# Substitutions in a minibinder against an Erwinia Ig-like protein

The target is an Ig-like domain-containing protein from an unclassified Erwinia.

Target sequence: QVDDLEVAADGLSITGTGEPGASITVRDADGNVISLPGTVVGEDGNFTVSLNIPQTNGETLSVTQTDEAGNPSDPATVDAGDTTPPAQVDDLEVAADGLSITG

Starting binder: SRKKLIPVMMFVPIPLPDGRVRFELIEYDYEVVVTDDELREYRESDRNILEKYRSRLSPEEYEETLRLMDEVYDELLALPQ

Here is the predicted structure of the unmutated complex.
């Protein structure tokens, strides 16, 4: 199971620790995979995984690691921050800028 | 479990100035090892996310995006293991 989970303030990445070489998958509350495929835990046990959709409304996210033999861990959960401001066009543009840097 | 090498890609919703959304396919220049079951899960996830944004796309944009998603995943699932 992964540990030390933290969702970035912009909601576009998660950091944590796990088994070096394991692959990381993040699922949203509906069970949809939202993580960049191919993210692995580094040799120091740390990972950073990018998300395709900002998670800024307090969502509960599920993180699993799968070892090289294909054995998935039990999921760990982490809550995203609730940093989405009231509906404003300017704030929406900032979120779009944040999305452009995940690529 | 059987694994195959695929190019890394993501469908990303991009907000537009008028409040609509378009989906962009972002291709990365590296490959990953996945199973067909993982690919099917990624396809279902992309379809579900598209549906969450459906009201923010025109019917034409929605159908084009769905068709592109299906074409991409059909190609990935057809790759040899």
């Amino acid at each position: 199971q992964v540990d030390d989970l933290e969702v970035a303030a912009d909601g576009l990445s998660i950091t944590g620790t796990g088994e070096p070489g394991a692959s990381i998958t993040v699922r949203d509350a509906d069970g949809n995979v939202i993580s960049l495929p191919g993210t692995v835990v580094g040799e120091d046990g740390n990972f950073t995984v990018s998300l395709n959709i900002p998670q800024t409304n307090g969502e509960t996210l599920s993180v699993t690691q799968t070892d090289e033999a294909g054995n998935p861990s039990d999921p760990a959960t982490v809550d995203a921050g609730d940093t989405t401001p009231p509906a404003q066009v300017d704030d929406l543009e900032v979120a779009a800028d944040g999305l452009s840097i995940t690529g | 479990s059987r694994k195959k090498l695929i190019p890394v890609m993501m469908f990303v919703p991009i907000p537009l100035p008028d409040g609509r959304v378009r989906f962009e396919l972002i291709e990365y220049d590296y490959e990953v090892v996945v199973t067909d079951d993982e690919l099917r899960e990624y396809r279902e996830s992309d379809r579900n996310i598209l549906e969450k944004y459906r009201s923010r796309l025109s019917p034409e944009e929605y159908e084009e995006t769905l068709r592109l998603m299906d074409e991409v995943y059909d190609e990935l699932l057809a790759l040899p293991q």

All structures and binding outcomes described here are computed predictions, not measurements.

## The binder's first helix

The first mutant combines Ser45Gln and Ile49Val. Binder Ser45 lies against target Asn32 and Val33 and hydrogen-bonds to the Val33 backbone, while Ile49, a turn further along, touches target Asn32 and Ile53. The mutant is predicted to be a far weaker hit than the starting design, which remains the current lead. No reliable bound arrangement emerges. Glutamine may be too long for the serine's place, or valine too short for the isoleucine's, but this pair cannot separate the two.

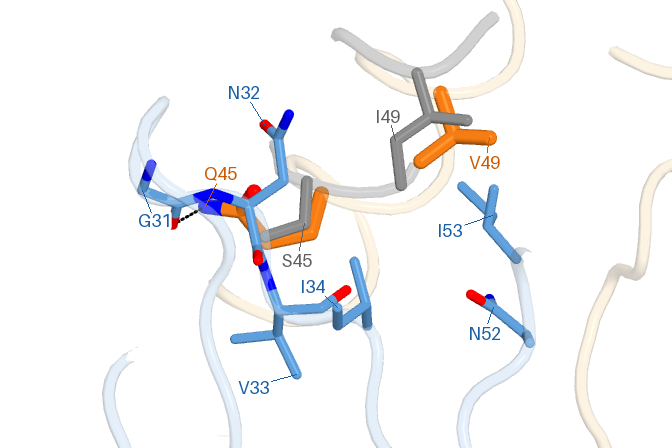
Ser45Gln and Ile49Val near target Asn32, Val33 and Ile53, with old side chains in gray, new ones in orange and target residues in blue. The close-ups each come from a single predicted structure, whose polar contacts are dashed; a bond that most other predictions lack is treated as absent in the text.

Next, Ser45Asp alone replaces the serine beside target Asn32 and Val33. With this substitution, predicted affinity drops steeply. Aspartate keeps the Asn32 contact and the hydrogen bond to the Val33 backbone, but no longer packs against Val33. Binder Val32, Glu41 and Tyr42 lose contacts too, while Val8 and Tyr30 gain them at target Pro37. A larger, charged group in this close approach probably shifts the binder, and keeping the hydrogen bond does not compensate.

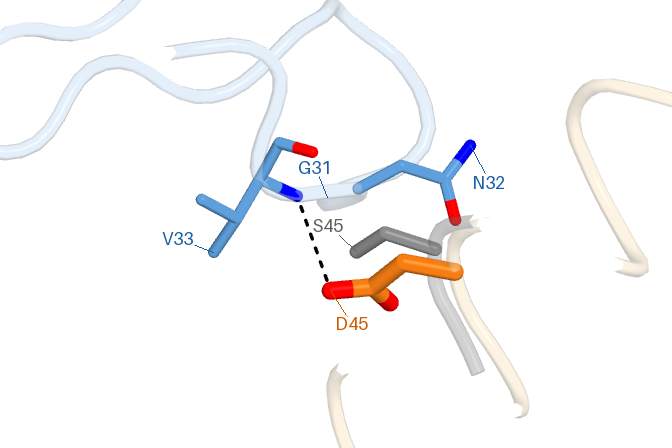
Ser45Asp beside target Gly31, Asn32 and Val33.

Tyr30Met is paired with Ser45Glu, changing a binder loop residue that only grazes target Leu36 and Pro37 along with the serine that bonds to the Val33 backbone. At first pass, the pair seems to hurt predicted binding badly. The mutant has no dependable placement on the target. Crowding by glutamate would fit the aspartate result, though a cost from Tyr30Met cannot be excluded.

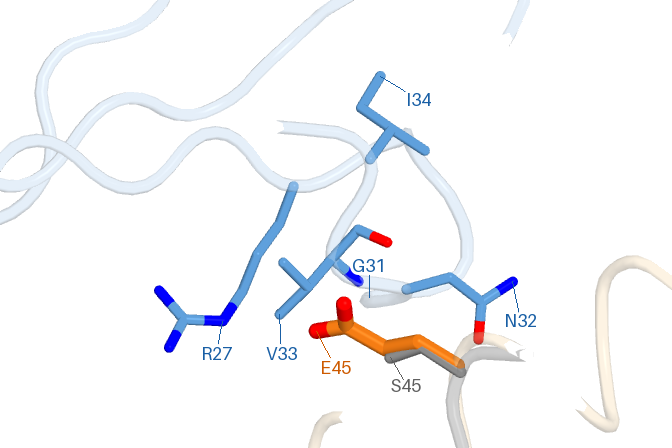
Ser45Glu near target Arg27, Asn32 and Val33, with the mutant laid onto the earlier design's pose.

The next mutant carries Glu41Asp and Tyr53Phe. Binder Glu41 forms a salt bridge with target Arg27 and rests against Val33, and binder Tyr53 just brushes target Ile53. When both go into the binder, predicted affinity holds, and the current lead stays. Asp41 keeps the salt bridge but gives up the Val33 contact, while Phe53 remains marginal. This suggests that the negative charge at position 41 matters more than the length of the side chain.

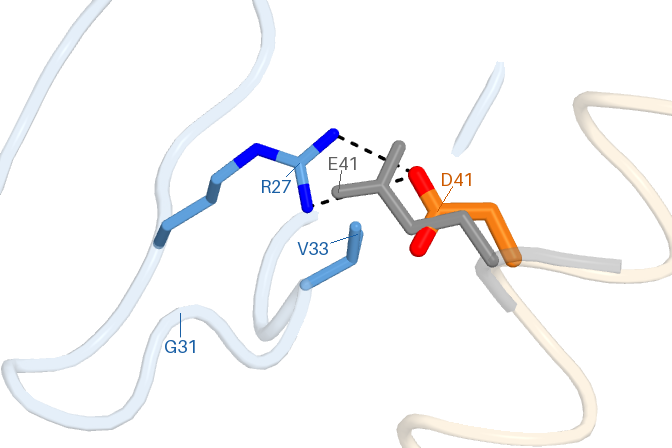
Glu41Asp with target Arg27, Gly31 and Val33.

Asn48Asp now accompanies Tyr53Phe. Binder Asn48 touches and hydrogen-bonds to target Asn32, and Tyr53 sits at the fringe of target Ile53. The computed verdict is essentially no change, and neither substitution is kept. Asp48 preserves the interactions with Asn32 but brings a negative charge close to target Asp30. Phe53 now packs against target Ile53, and binder Lys52 against Asp30. The added packing may offset the repulsion, or both effects may be small.

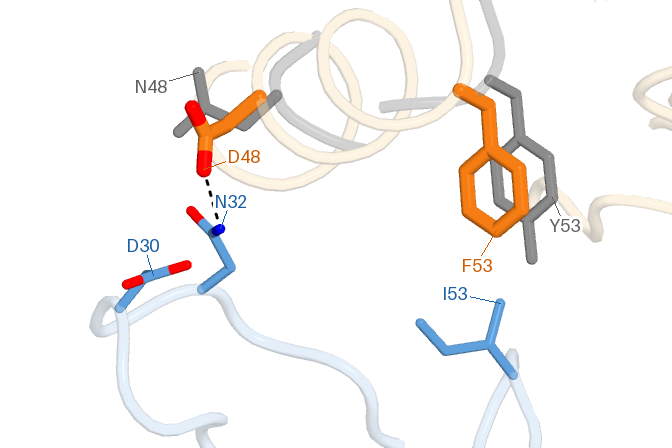
Asn48Asp and Tyr53Phe with target Asp30, Asn32 and Ile53.

Glu41Asn puts a neutral amide in place of the binder glutamate that pairs with target Arg27 and touches Val33. This mutant is a weaker predicted hit than the current lead. Asn41 makes only glancing contact with Arg27, and the salt bridge is gone. Asparagine is about the size of the aspartate tolerated earlier, so the missing charge is the likely cause.

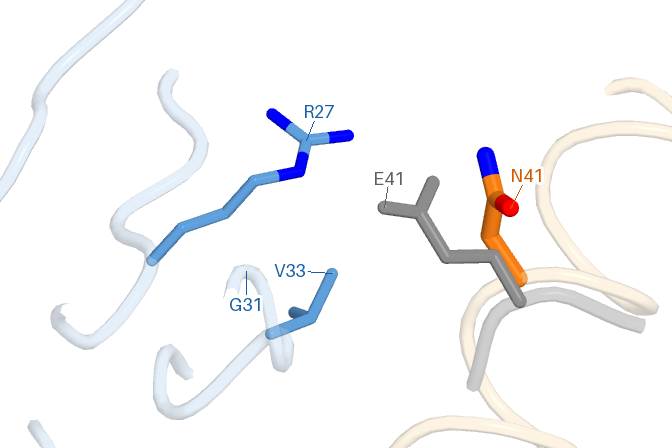
Glu41Asn with target Arg27, Gly31 and Val33.

Ser45Gln returns on its own, replacing the binder serine that nestles against target Asn32 and Val33. Modelled affinity falls sharply, and no credible complex is found. This substitution is therefore enough to produce a loss like that of the first mutant, without Ile49Val. Glutamine is uncharged and can form hydrogen bonds, so size is the simplest explanation covering it, aspartate and glutamate.

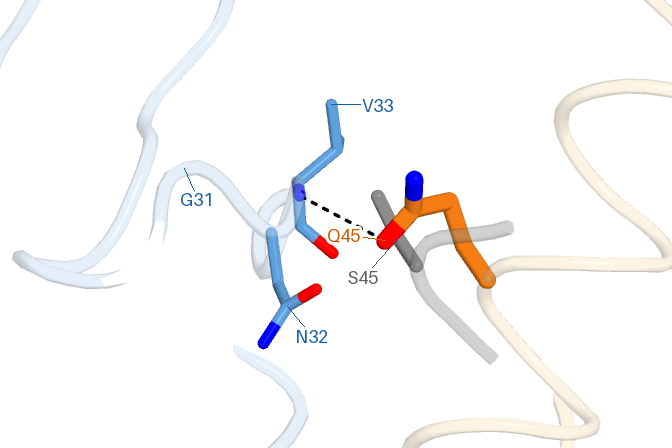
Ser45Gln beside target Gly31, Asn32 and Val33.

Tyr28Lys and Ile49Ala come together. Binder Tyr28, in a loop, leans on target Leu36, while Ile49 contacts target Asn32 and Ile53. In the prediction, the pair seems very damaging to binding. Lys28 hardly reaches Leu36, Ala49 hardly reaches Ile53, and binder Lys52 loses its salt bridge to target Asp28. Both substitutions strip away nonpolar surface that covered hydrophobic target side chains, which plausibly explains the loss, although their shares are unknown.

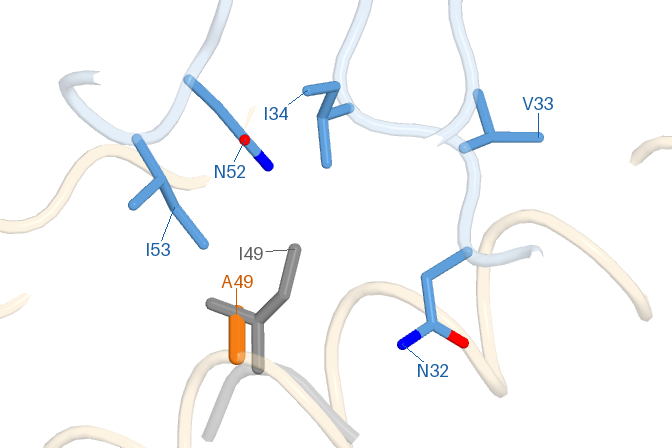
Ile49Ala near target Asn32, Ile34 and Ile53.

## The second strand and the helices

Met9His is combined with Asp70Asn. Binder Met9, on the second strand, only skims target Pro37, and Asp70, on the second helix, has no lasting contact with the target. With these in place, predicted affinity rises, and the mutant becomes the current lead. His9 is just as peripheral, and Asn70 still makes no steady contact, though binder Tyr30 gains a hydrogen bond to the Pro37 backbone. Removing a negative charge might suit this acidic target, but the local contacts do not explain the gain or assign it to either substitution.

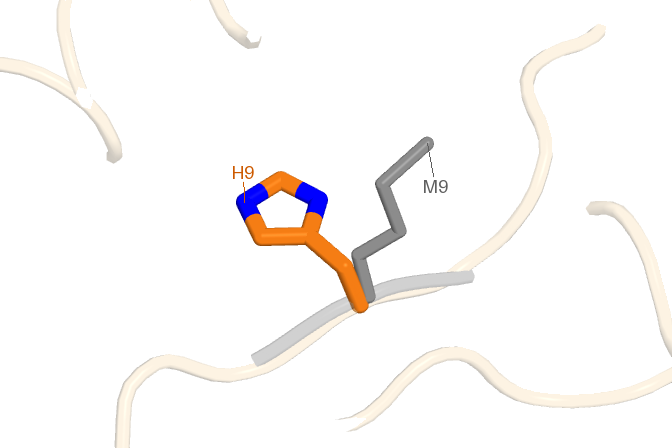
Met9His, with no target residue close enough to be drawn.

On that background come Val8Ala and Pro15Phe. In the current lead, binder Val8 rests on target Pro37 from a loop, and Pro15, on the second strand, has no consistent target partner. The computed verdict is improvement, and both substitutions are carried forward. Phe15 reaches target Ile53, whereas Ala8 loses steady contact. The new Tyr30 hydrogen bond disappears, as do the salt bridges from binder Lys52 to target Asp28 and Asp30. Covering Ile53 may help, but removing proline from a strand or shrinking residue 8 could also be responsible.

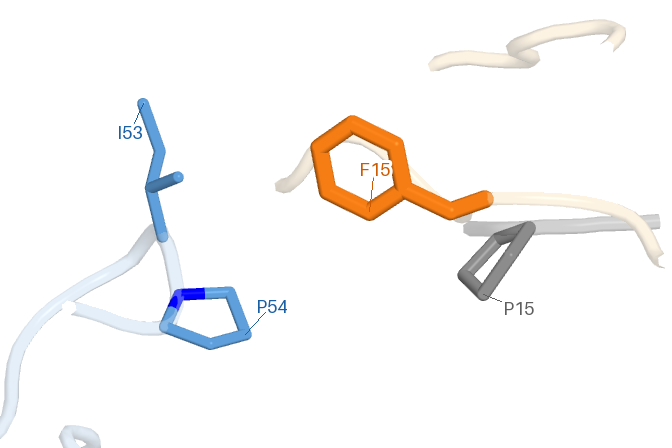
Pro15Phe beside target Ile53 and Pro54.

Glu41Ala trims the binder side chain that engages target Arg27 and Val33 to a methyl group. The mutant is predicted to be a much weaker hit than the current lead. Ala41 has no salt bridge and scarcely meets Val33, and binder Asn48 stops packing against target Asn32. Together with the asparagine result, this points to the charge pair as an anchor for the helix.

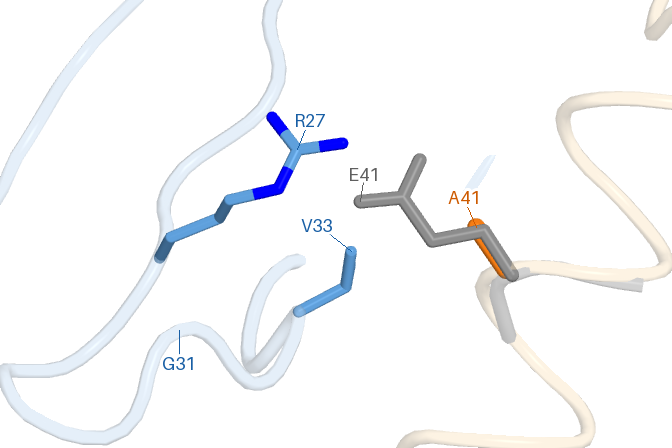
Glu41Ala with target Arg27, Gly31 and Val33.

Phe15Leu swaps the binder's aromatic ring at target Ile53 for a smaller aliphatic side chain. Predicted affinity is preserved, and the current lead keeps Phe15. Leu15 has no stable target contact, but binder Lys52 recovers its salt bridges to target Asp28 and Asp30. The two sets of interactions may trade off, or neither may count for much. Either way, the ring's contact with Ile53 appears dispensable.

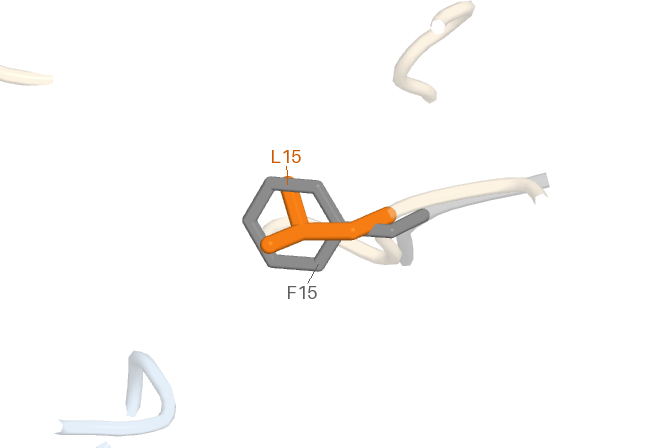
Phe15Leu, with the old binder laid onto the new pose and no target residue close enough to be drawn.

Glu41Asp and Ser45Leu alter neighboring turns of the first helix, at the salt bridge to target Arg27 and the hydrogen bond to the Val33 backbone. Together they seem to hurt predicted binding severely, and the binder settles into no convincing position. Since Asp41 was tolerated in an earlier pair, leucine is the likelier cause. It is bulkier than serine and has no hydroxyl to offer.

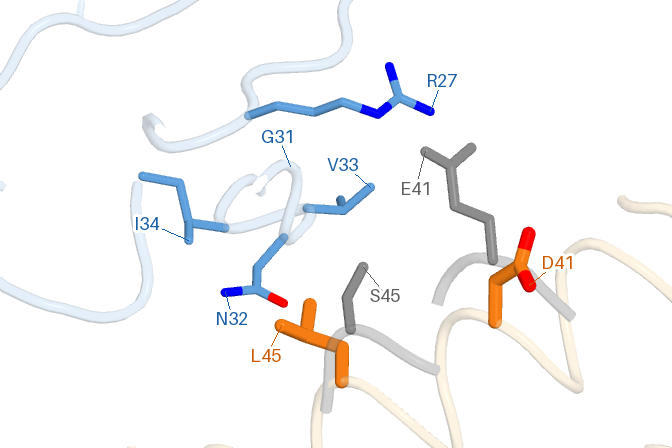
Ser45Leu and Glu41Asp near target Arg27, Asn32 and Val33.

Val12Met is paired with Glu41Asp. Binder Val12, on the second strand, lightly touches target Asn52, while Glu41 contacts Arg27 and Val33. When this pair goes in, predicted affinity falls, and the current lead stands. Met12 packs against Asn52, and Asp41 again keeps the salt bridge without the Val33 contact. Methionine may suit the strand less well than valine, or the shorter acid may cost more in this background. The added contact does not make the pair an improvement.

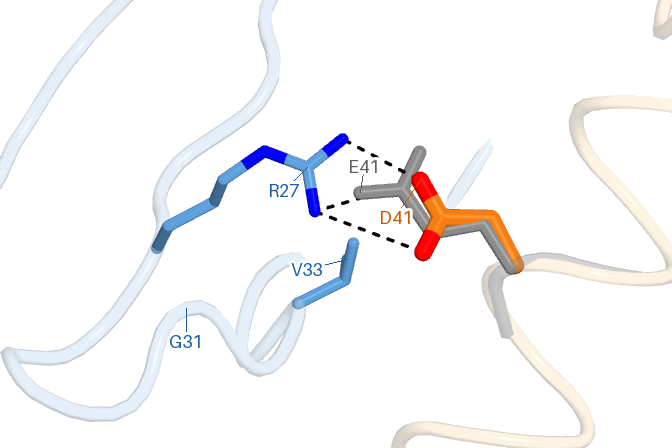
Glu41Asp with target Arg27, Gly31 and Val33.

His9Met restores the binder's original residue at a position that only grazes target Leu36 and Pro37. The predicted verdict is improvement, and this mutant becomes the current lead. Met9 touches the same residues just as lightly, so the contacts offer no explanation. The result suggests that the earlier gain from Met9His with Asp70Asn owed more to Asn70, though the background has changed and Asp70Asn is never tested alone.

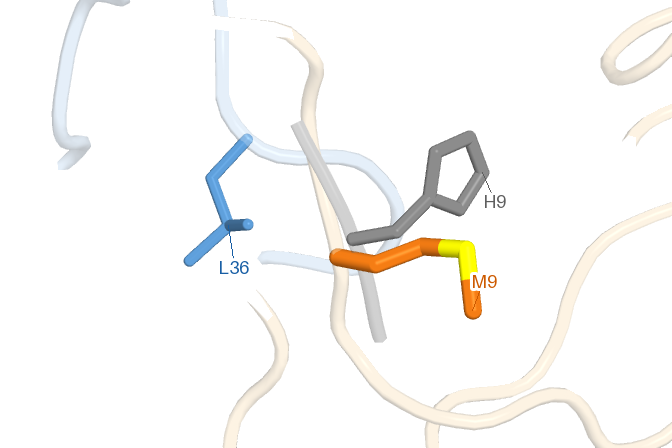
His9Met near target Leu36.

## The N-terminal loop and the first helix

Lys3Arg exchanges one positive side chain for another where binder Lys3 hydrogen-bonds to the backbone of target Glu68. The mutant is a comparable predicted hit to the current lead and is not adopted. Arg3 loses the hydrogen bond and only brushes Glu68, which suggests that this outlying interaction contributes little.

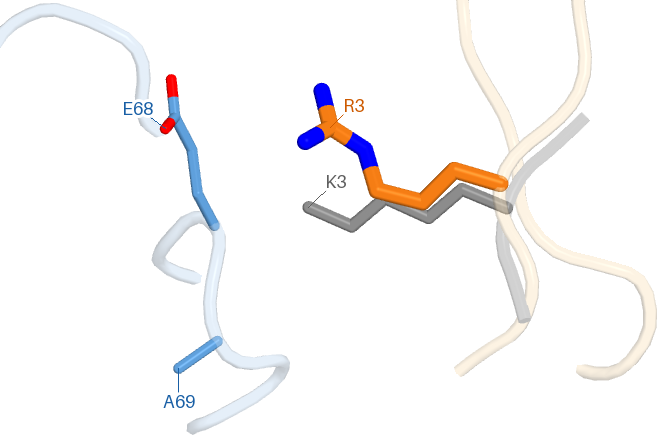
Lys3Arg near target Glu68 and Ala69.

Ser45Tyr and Ile49Val change the binder serine against target Asn32 and Val33 and the isoleucine against Asn32 and Ile53. Modelled affinity drops heavily, with no trustworthy bound structure, and the current lead is unchanged. Tyrosine retains a hydroxyl but carries it on a large ring, consistent with the crowding inferred for the other replacements of Ser45. The effect of Ile49Val alone remains unknown.

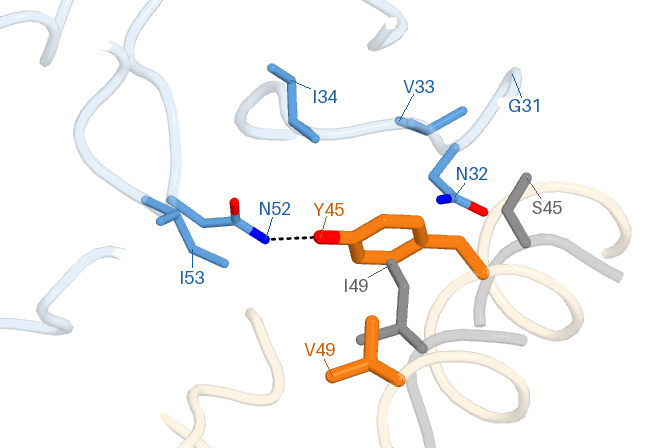
Ser45Tyr and Ile49Val near target Asn32, Val33 and Ile53.

## The interface as a whole

The best design overall is the lead obtained with His9Met, which differs from the start by Val8Ala, Pro15Phe and Asp70Asn. It is predicted to bind far better than the starting design, with a confidently modelled interface.

Final binder: SRKKLIPAMMFVPIFLPDGRVRFELIEYDYEVVVTDDELREYRESDRNILEKYRSRLSPEEYEETLRLMNEVYDELLALPQ

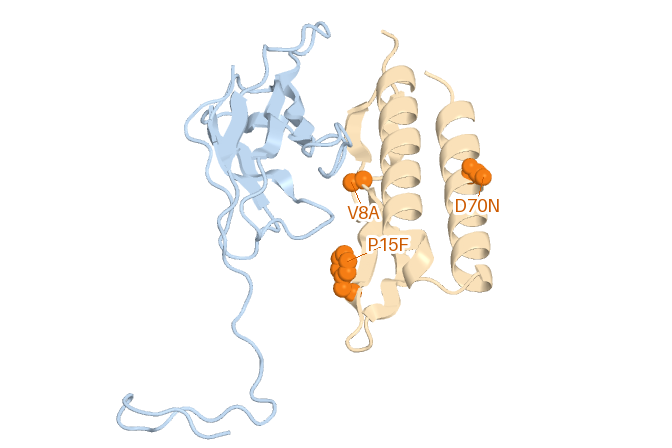
The whole final complex, with the target in pale blue, the binder in pale orange and side chains that differ from the start as orange spheres.

The predictions favor a first helix that sits closely against target Asn32 and Val33. Binder position 45 wants its small serine, bonded to the Val33 backbone, since every mutant with a larger residue there fares far worse. Position 41 wants an acid facing target Arg27, with glutamate the safer choice because it also reaches Val33. Binder Asn48 hydrogen-bonds to target Asn32, and aspartate is tolerated there alongside Tyr53Phe.

The modelled interface also covers the target's nonpolar side chains. Binder Met10 and Tyr28 meet Leu36, Tyr42 meets Val33 and Pro37, and Pro13, Phe15 and Ile49 meet Ile53. Binder Phe11 adds a backbone hydrogen bond to target Asn52. Several of these positions are never varied, so their importance is inferred from structure alone.

There is latitude for lysine or arginine at binder position 3 and phenylalanine or leucine at 15, while methionine is preferred to histidine at 9. The predictions argue against enlarging residue 45, neutralizing residue 41, or giving up the hydrophobic contacts of Tyr28 and Ile49 together.